# Side-chain replacements in a minibinder against a DUF1983 domain-containing protein

Target, a DUF1983 domain-containing protein: MKDKIYIGEVLYEVLPANTVIKIGNSTQTLYEYKNENADDVTALIDTKNFTAGYYTVVINTDGNMRISNITVIDPMAQTNRLSELQKQLDDINVIISARINNDNSQLTINNKTLIHEDLNTLMSLKNSITIQVNELKRKMKNGSTGFFKSTIHCR

Starting binder: HHHHSKIKNIEIKLPGTKQEIRNPIRFALEAFGYPEKVFEAIMEALKGYLDEDEIKEVEIDVEVEGEYRIRIHLRVRN

A model of the two together, with the target as the first chain:
Amino acid sequence: MKDKIYIGEVLYEVLPANTVIKIGNSTQTLYEYKNENADDVTALIDTKNFTAGYYTVVINTDGNMRISNITVIDPMAQTNRLSELQKQLDDINVIISARINNDNSQLTINNKTLIHEDLNTLMSLKNSITIQVNELKRKMKNGSTGFFKSTIHCR
Amino acid sequence: HHHHSKIKNIEIKLPGTKQEIRNPIRFALEAFGYPEKVFEAIMEALKGYLDEDEIKEVEIDVEVEGEYRIRIHLRVRN
């Protein structure tokens, strides 16, 4: 088994008879399977629901334990960062529009302290976040992870 | 013979950091229902090796003699 895997990969592990595989750590179990057949079985390990982190792989055949580690990597980390930045940009735009319309008291801010900032500060934050969004989009266009997550803001 | 809880061999391939050895071993033993005393015995046997930061392979032979005795044979490779 590889020592690094990406969420969404399908892993192949040949398990002899009476072999149990378990993958996890102290906080969660990601996968477990037991070959109850008399012959070798190839386990197909679907990682789409794995959580990013550091985990232990244990393969136990009749009391012979093989212990190793894997790192699970979320290939969508850049997409998650882009969605977070776009949400911040949307929130800033709502606040700016409210200031232009002289209405500060009706804004809903998700984990933000922006409600009391002056307009110049808000415009500077908008420009900074816009630059970060454009840089990240450029990186993702040239990278192998080219997946974008669209998010509706309903808070 | 009346059981299948006997550990015959534990082979560990980890980077040589003391924390990486401890947690993987605990997970493996808990995952297969071994009592805390087995973990404590293994950690005591490894005590002198846990502070080394070189990359190592550790091979641990554990022999459980019924419910009351645990014998550990340890081989460490540099």

All structures and binding effects were predicted from computer-built interfaces, and none was measured.

## The helix face and the end of the pairing strand

The first mutant carried threonine in place of Glu11, on the binder's first strand, and tryptophan in place of Phe27, on its first helix. Glu11 had paired through its backbone with target Met65 and Ile67 and formed a salt bridge with target Arg66, while Phe27 had rested on target Gly24, Asn25, Thr56 and Val58. Following these replacements, the complex was predicted to be more stable, and the mutant became the template, the best design so far and the basis for further changes.

Thr11 kept the backbone pairing without the salt bridge. Trp27 kept the old ring's contacts, reached target Lys22 and Ile23, and hydrogen-bonded to the backbone of target Asn25. The indole, larger than a phenyl ring and able to donate a hydrogen bond, plausibly suited this patch, although neither replacement was tested alone.

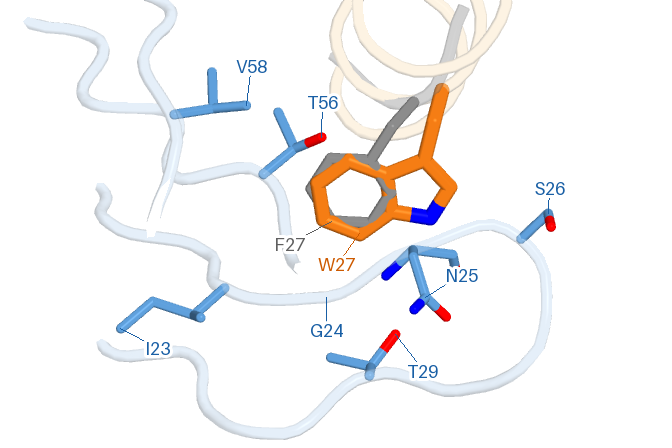
Tryptophan (orange) in place of binder Phe27 (gray), with target residues in blue, including Ile23, Gly24, Asn25, Thr56 and Val58. Only one of the repeated predictions is pictured each time, with dashes for its possible hydrogen bonds; the discussion ignores those that don't recur across predictions.

The next mutant had glutamine in place of Glu20, a helix residue with no persistent target contact in the template. Bearing this substitution, the binder was predicted to bind with about the same strength, and the template was kept. Gln20 also found no lasting partner, which suggested that the charge here mattered little.

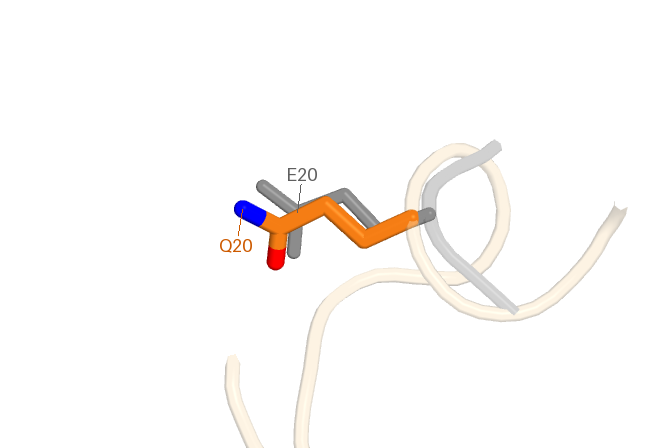
Glutamine in place of binder Glu20, with no target residue near enough to be drawn.

Threonine was then put in place of Trp27, which had covered target Lys22 through Asn25, Thr56 and Val58. With this replacement, the modelled binder appeared to bind far less tightly, and Trp27 was retained. The mutant could not be placed reliably on the target. A short, branched side chain probably could not cover the broad surface under the indole, and threonine is also a poor helix former.

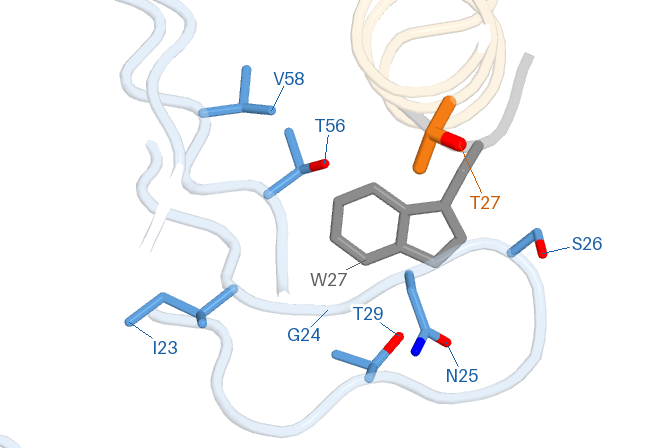
Threonine in place of binder Trp27, near target Ile23, Gly24, Asn25, Thr56 and Val58.

Near the end of the binder's first strand, lysine was introduced in place of Pro15, which had leaned against target Asn69. Predicted affinity improved over the template, and Lys15 was carried forward. The contact with target Asn69 became a backbone hydrogen bond. Unlike proline, lysine has a backbone NH and readily adopts strand geometry, so the gain may have owed more to the main chain than to the charge. Elsewhere, binder Asn9 and Tyr34 gained hydrogen bonds to target Asn64 and Gly63, respectively, while binder Trp27 lost touch with target Ile23 and binder Ala31 lost its bond to target Lys22.

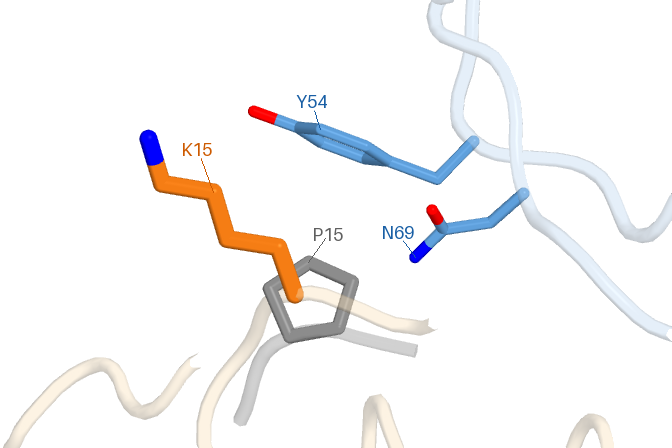
Lysine in place of binder Pro15, with target Tyr54 and Asn69.

## The nonpolar surface around target Ile67 and Val58

Glutamate in place of Ile10 was combined with glutamine in place of Ala28. From the strand, Ile10 had contacted target Met65 and Ile67, and from the helix, Ala28 had contacted target Val58 and Ile67. Following these replacements, the computed complex was far less stable, and both were discarded. No dependable binding arrangement emerged. Burying a charge or a larger polar group among these nonpolar residues was probably costly, but the two effects could not be separated.

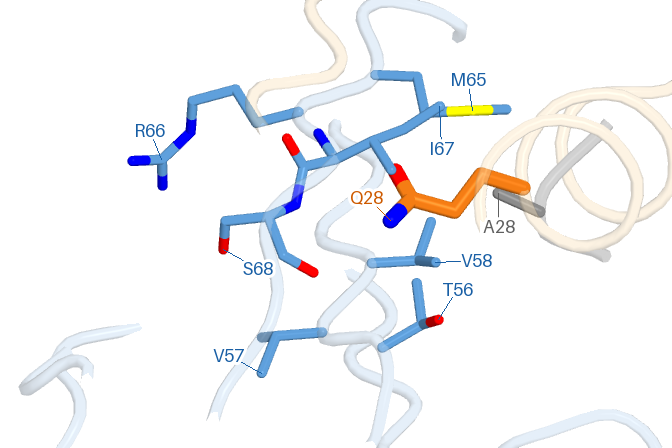
Glutamine in place of binder Ala28, overlaid on the template's pose beside target Val58, Met65 and Ile67.

Another mutant had methionine in place of Ile7, a loop residue that only grazed target Asn64, and lysine in place of Ile12, a strand residue lying against target Ile67. Bearing these substitutions, the binder was expected to bind far less strongly, and the template stood. The mutant's position on the target was too uncertain to assign contacts. Lys12 was the likelier cause, since it brought a charge to a hydrophobic contact, although an effect of Met7 was not excluded.

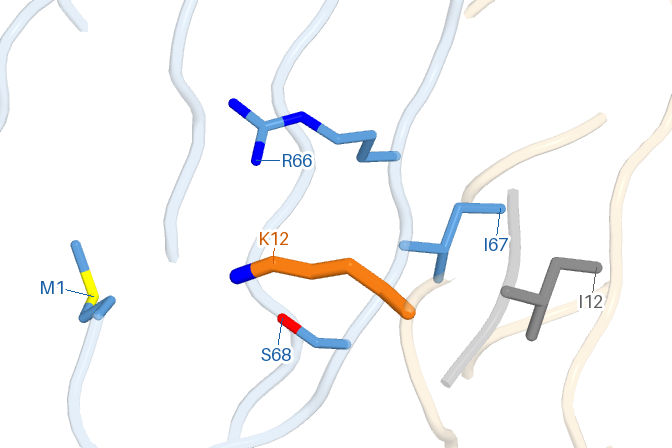
Lysine in place of binder Ile12, overlaid on the template's pose beside target Arg66, Ile67 and Ser68.

Further along the strand, asparagine was tested in place of Leu14, which had spanned target Ile67, Ser68 and Asn69. With Asn14, the binder appeared in the prediction to bind less tightly, so leucine stayed. Asn14 reached only target Ile67. The strand pairing also shifted: binder Thr11 and Lys13 gained backbone bonds to target Gly63 and Met65, respectively, and binder Asn9 lost its bonds to target Asn64 and Met65. Leucine's nonpolar bulk may therefore have helped hold the strands in register.

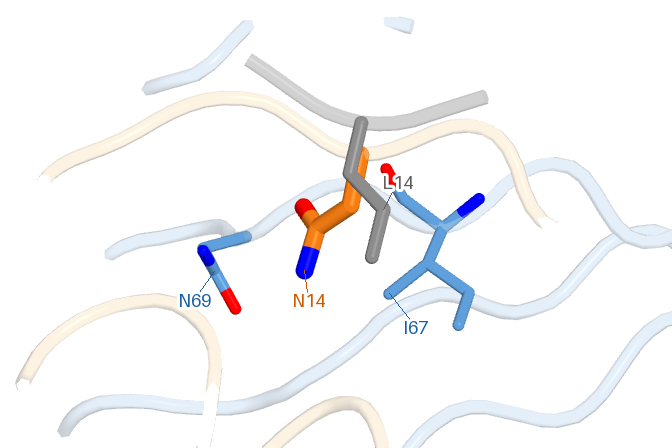
Asparagine in place of binder Leu14, with the template overlaid on the mutant's pose near target Ile67 and Asn69.

Alanine in place of Thr11 was paired with glycine in place of Trp27. Thr11 had made backbone bonds with target Met65 and Ile67, and Trp27 had lain across target Lys22, Gly24, Asn25, Thr56 and Val58. Predicted affinity diminished relative to the template, and neither replacement was kept. Ala11 preserved the pairing, but Gly27 had no lasting contact, and binder Ile10 came away from target Ile67. Loss of the aromatic surface was the probable cause, as with threonine at position 27, although the contacts did not explain why this mutant suffered less.

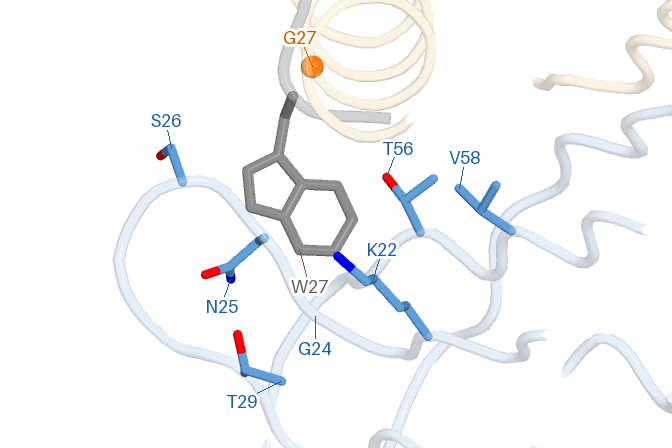
Glycine in place of binder Trp27, near target Lys22, Gly24, Asn25, Thr56 and Val58.

## The sheet surface from target Tyr54 to Lys22

On the binder's helix, serine was put in place of both Pro24, which had sat against target Thr56, and Ala31, which had scarcely reached target Lys22. Following these replacements, the modelled complex was more stable, and this mutant became the template. Each serine both touched and hydrogen-bonded to its target neighbour. Binder Lys15 and Glu20 also gained contacts with target Tyr54, and binder Trp27 recovered its contact with target Ile23. Small hydroxyl groups seemed to suit the two polar partners, and removing proline may have relaxed the helix, but neither serine could be credited alone.

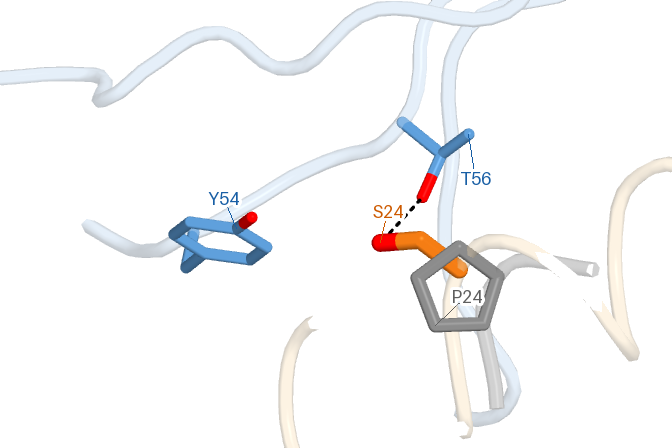
Serine in place of binder Pro24, with target Tyr54 and Thr56.

The next mutant contained arginine in place of Ala28, which had faced target Val58 and Ile67, and glutamine in place of Asn78, the C-terminal residue, which had no regular target contact. Bearing these substitutions, the binder was predicted to bind far less strongly, and both were dropped. No trustworthy bound structure was obtained. Arginine was probably too large and too polar for the space that alanine occupied, consistent with the earlier mutant containing Gln28.

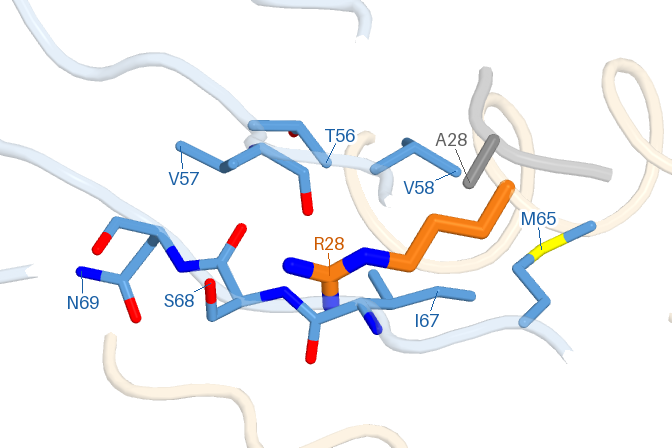
Arginine in place of binder Ala28, overlaid on the template's pose beside target Thr56, Val58, Met65 and Ile67.

At the strand's end, histidine in place of Lys15 accompanied tyrosine in place of Gly16. Lys15 had made backbone hydrogen bonds with target Tyr54 and Asn69, and Gly16 had only brushed that tyrosine. With these replacements, the modelled binder appeared to bind far less tightly, and the template was unchanged.

His15 kept only the bond to target Asn69, while Tyr16 lay against target Tyr54 and Asn69. Binder Asn9, Leu14 and Glu20 lost interactions with target Asn64, Ile67 and Tyr54, respectively, although binder Lys8 gained some with target Asp62 and Gly63. The added ring may have crowded the strand's end, but these mixed changes did not fully explain so large a decline.

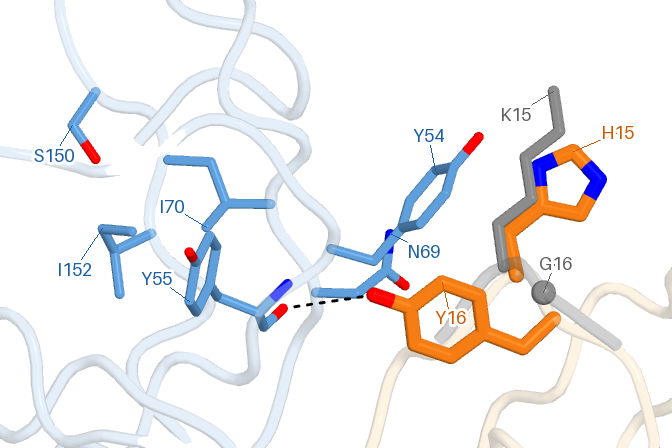
Histidine and tyrosine in place of binder Lys15 and Gly16, near target Tyr54, Tyr55, Asn69 and Ile70.

Threonine was next put in place of Ser24, and glutamate in place of Ser31. The serines had hydrogen-bonded to target Thr56 and Lys22, respectively. Computed affinity diminished versus the template, so both serines remained. Thr24 kept the bond to target Thr56 and Glu31 formed a salt bridge with target Lys22, but binder Trp27 lost contact with target Ile23. The contacts offered no clear explanation. Larger side chains may have disturbed the seating of the helix, and an exposed salt bridge often barely repays the cost of shedding water.

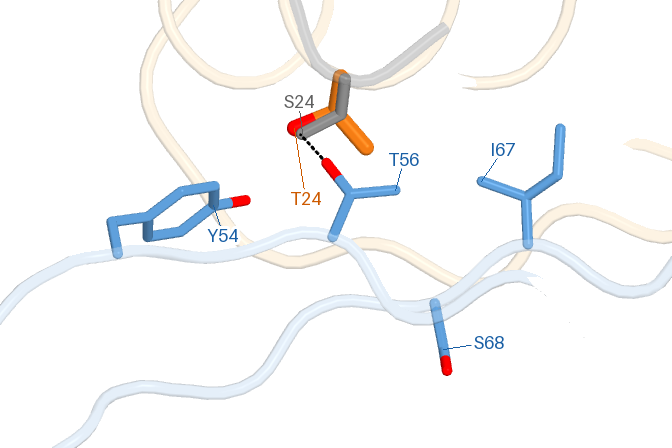
Threonine in place of binder Ser24, with target Tyr54, Thr56, Ile67 and Ser68.

## The helix, its adjoining loop and the neighbouring strand

Tyrosine in place of Ser31 was combined with threonine in place of Tyr34. Ser31 had bonded to target Lys22, while Tyr34, in the loop after the helix, had touched target Met65 and bonded to the backbone of target Gly63. Following these replacements, the complex was predicted to be about equally stable, and the template was retained. Tyr31 lay along target Lys22 and hydrogen-bonded to target Glu32, whereas Thr34 hardly reached target Met65. The binder's N-terminal segment gained contacts with target Asp62 and Met65, while binder Asn9, Trp27 and Phe32 gave some up. Gains and losses may have cancelled.

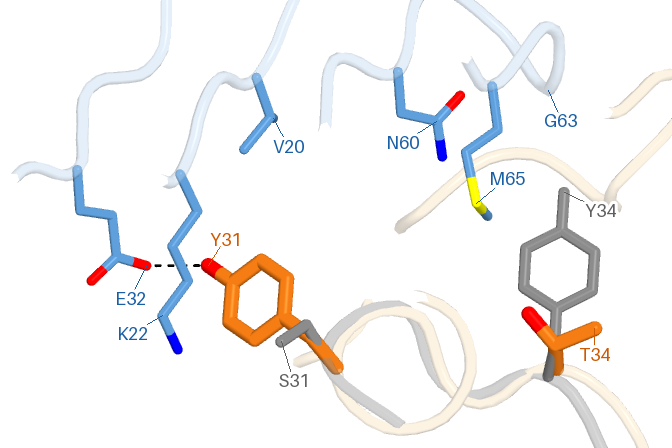
Tyrosine and threonine in place of binder Ser31 and Tyr34, near target Lys22, Glu32, Gly63 and Met65.

A further mutant had tyrosine in place of Asn9 and histidine in place of Phe32. On the strand, Asn9 had made backbone bonds with target Asn64 and Met65, and on the helix, Phe32 had nestled among target Val20, Lys22, Val58, Asn60 and Met65. Bearing these substitutions, the binder was expected to bind with essentially unchanged strength, and neither was adopted. Tyr9 kept the backbone bonds and added packing against target Asn64. His32 no longer reached target Val20 or Lys22, and binder Ser31 also lost that lysine. Histidine's ring apparently did part of phenylalanine's work, and Tyr9 may have made up the difference.

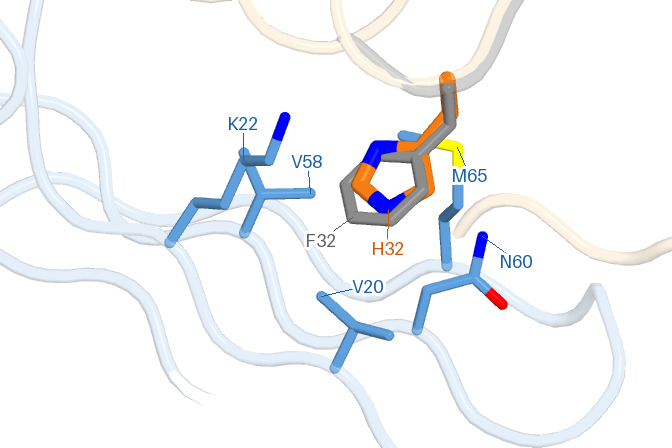
Histidine in place of binder Phe32, among target Val20, Lys22, Val58, Asn60 and Met65.

Tyrosine was then introduced in place of both Ile12, which had contacted target Ile67, and Ser24, which had bonded to target Thr56. With the two tyrosines, the binder appeared in the prediction to bind far less tightly, and the mutant was set aside. Its placement on the target was unresolved. Either ring, or both, may have been too bulky to let the strand and helix sit against the target together.

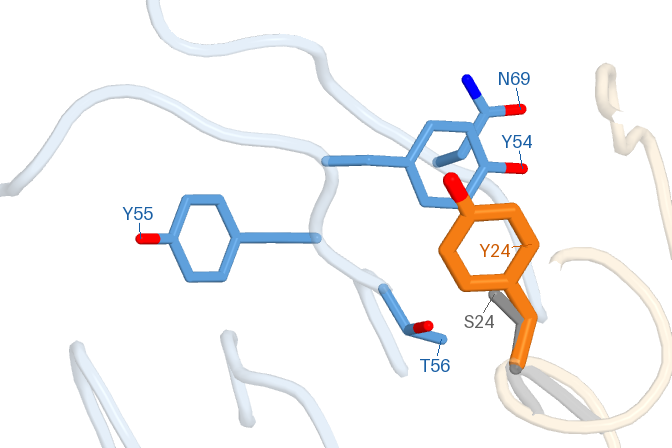
Tyrosine in place of binder Ser24, overlaid on the template's pose beside target Tyr54, Tyr55, Thr56 and Asn69.

Threonine in place of Ala28 was tested with glutamine in place of Phe32. Ala28 had touched target Val58 and Ile67, and Phe32 had touched target Val20, Lys22, Val58, Asn60 and Met65. Predicted affinity diminished against the template, which was kept. Thr28 added a contact with target Met65. Gln32 hydrogen-bonded to target Asn60 but no longer reached target Val20 or Lys22. Binder Trp27 lost target Ile23 and Val58, and binder Ser31 lost its bond to target Lys22. Extra bulk at position 28, loss of the ring at position 32, or both may have unsettled the helix.

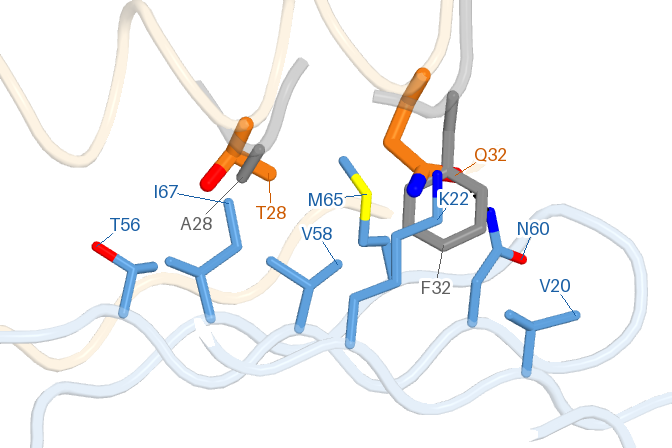
Glutamine and threonine in place of binder Phe32 and Ala28, near target Val20, Lys22, Val58, Asn60, Met65 and Ile67.

## The interface as a whole

The best design carried threonine in place of Glu11, lysine in place of Pro15, tryptophan in place of Phe27, and serine in place of both Pro24 and Ala31. It was predicted to bind far better than the starting binder, and its interface was modelled with confidence.

Best design: HHHHSKIKNITIKLKGTKQEIRNSIRWALESFGYPEKVFEAIMEALKGYLDEDEIKEVEIDVEVEGEYRIRIHLRVRN

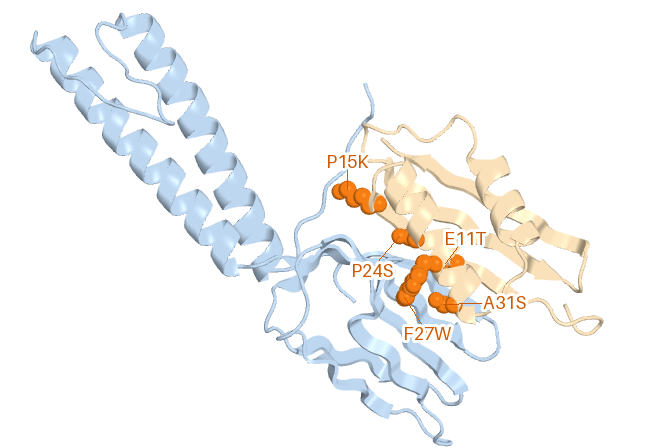
The whole final complex, with the target in pale blue, the binder in pale orange and the side chains that differ from the start as orange spheres.

The predictions favored a binder strand, from position 9 to 15, hydrogen-bonded through the backbone along target Asn64 to Asn69. Aliphatic side chains at binder positions 10, 12 and 14 gathered around target Ile67. Lysine was preferred to proline at position 15, and the best design did without the salt bridge to target Arg66.

On the binder's helix, the predictions favored tryptophan at position 27, a small alanine at 28 facing target Val58 and Ile67, and an aromatic ring at 32. Serines at 24 and 31 were favored as a pair for bonding to target Thr56 and Lys22. Binder positions 9, 20, 31 and 34 allowed some variation.

The predictions argued against shrinking binder Trp27 or putting asparagine in place of Leu14. On the evidence of paired replacements only, they also disfavored charge at binder positions 10, 12 and 28, and bulky side chains at 12, 16, 24 and 28. An added salt bridge or hydrogen bond did not raise predicted affinity in mutants that also gave up packing elsewhere along the helix face, with the exception of the backbone bonding gained with Lys15.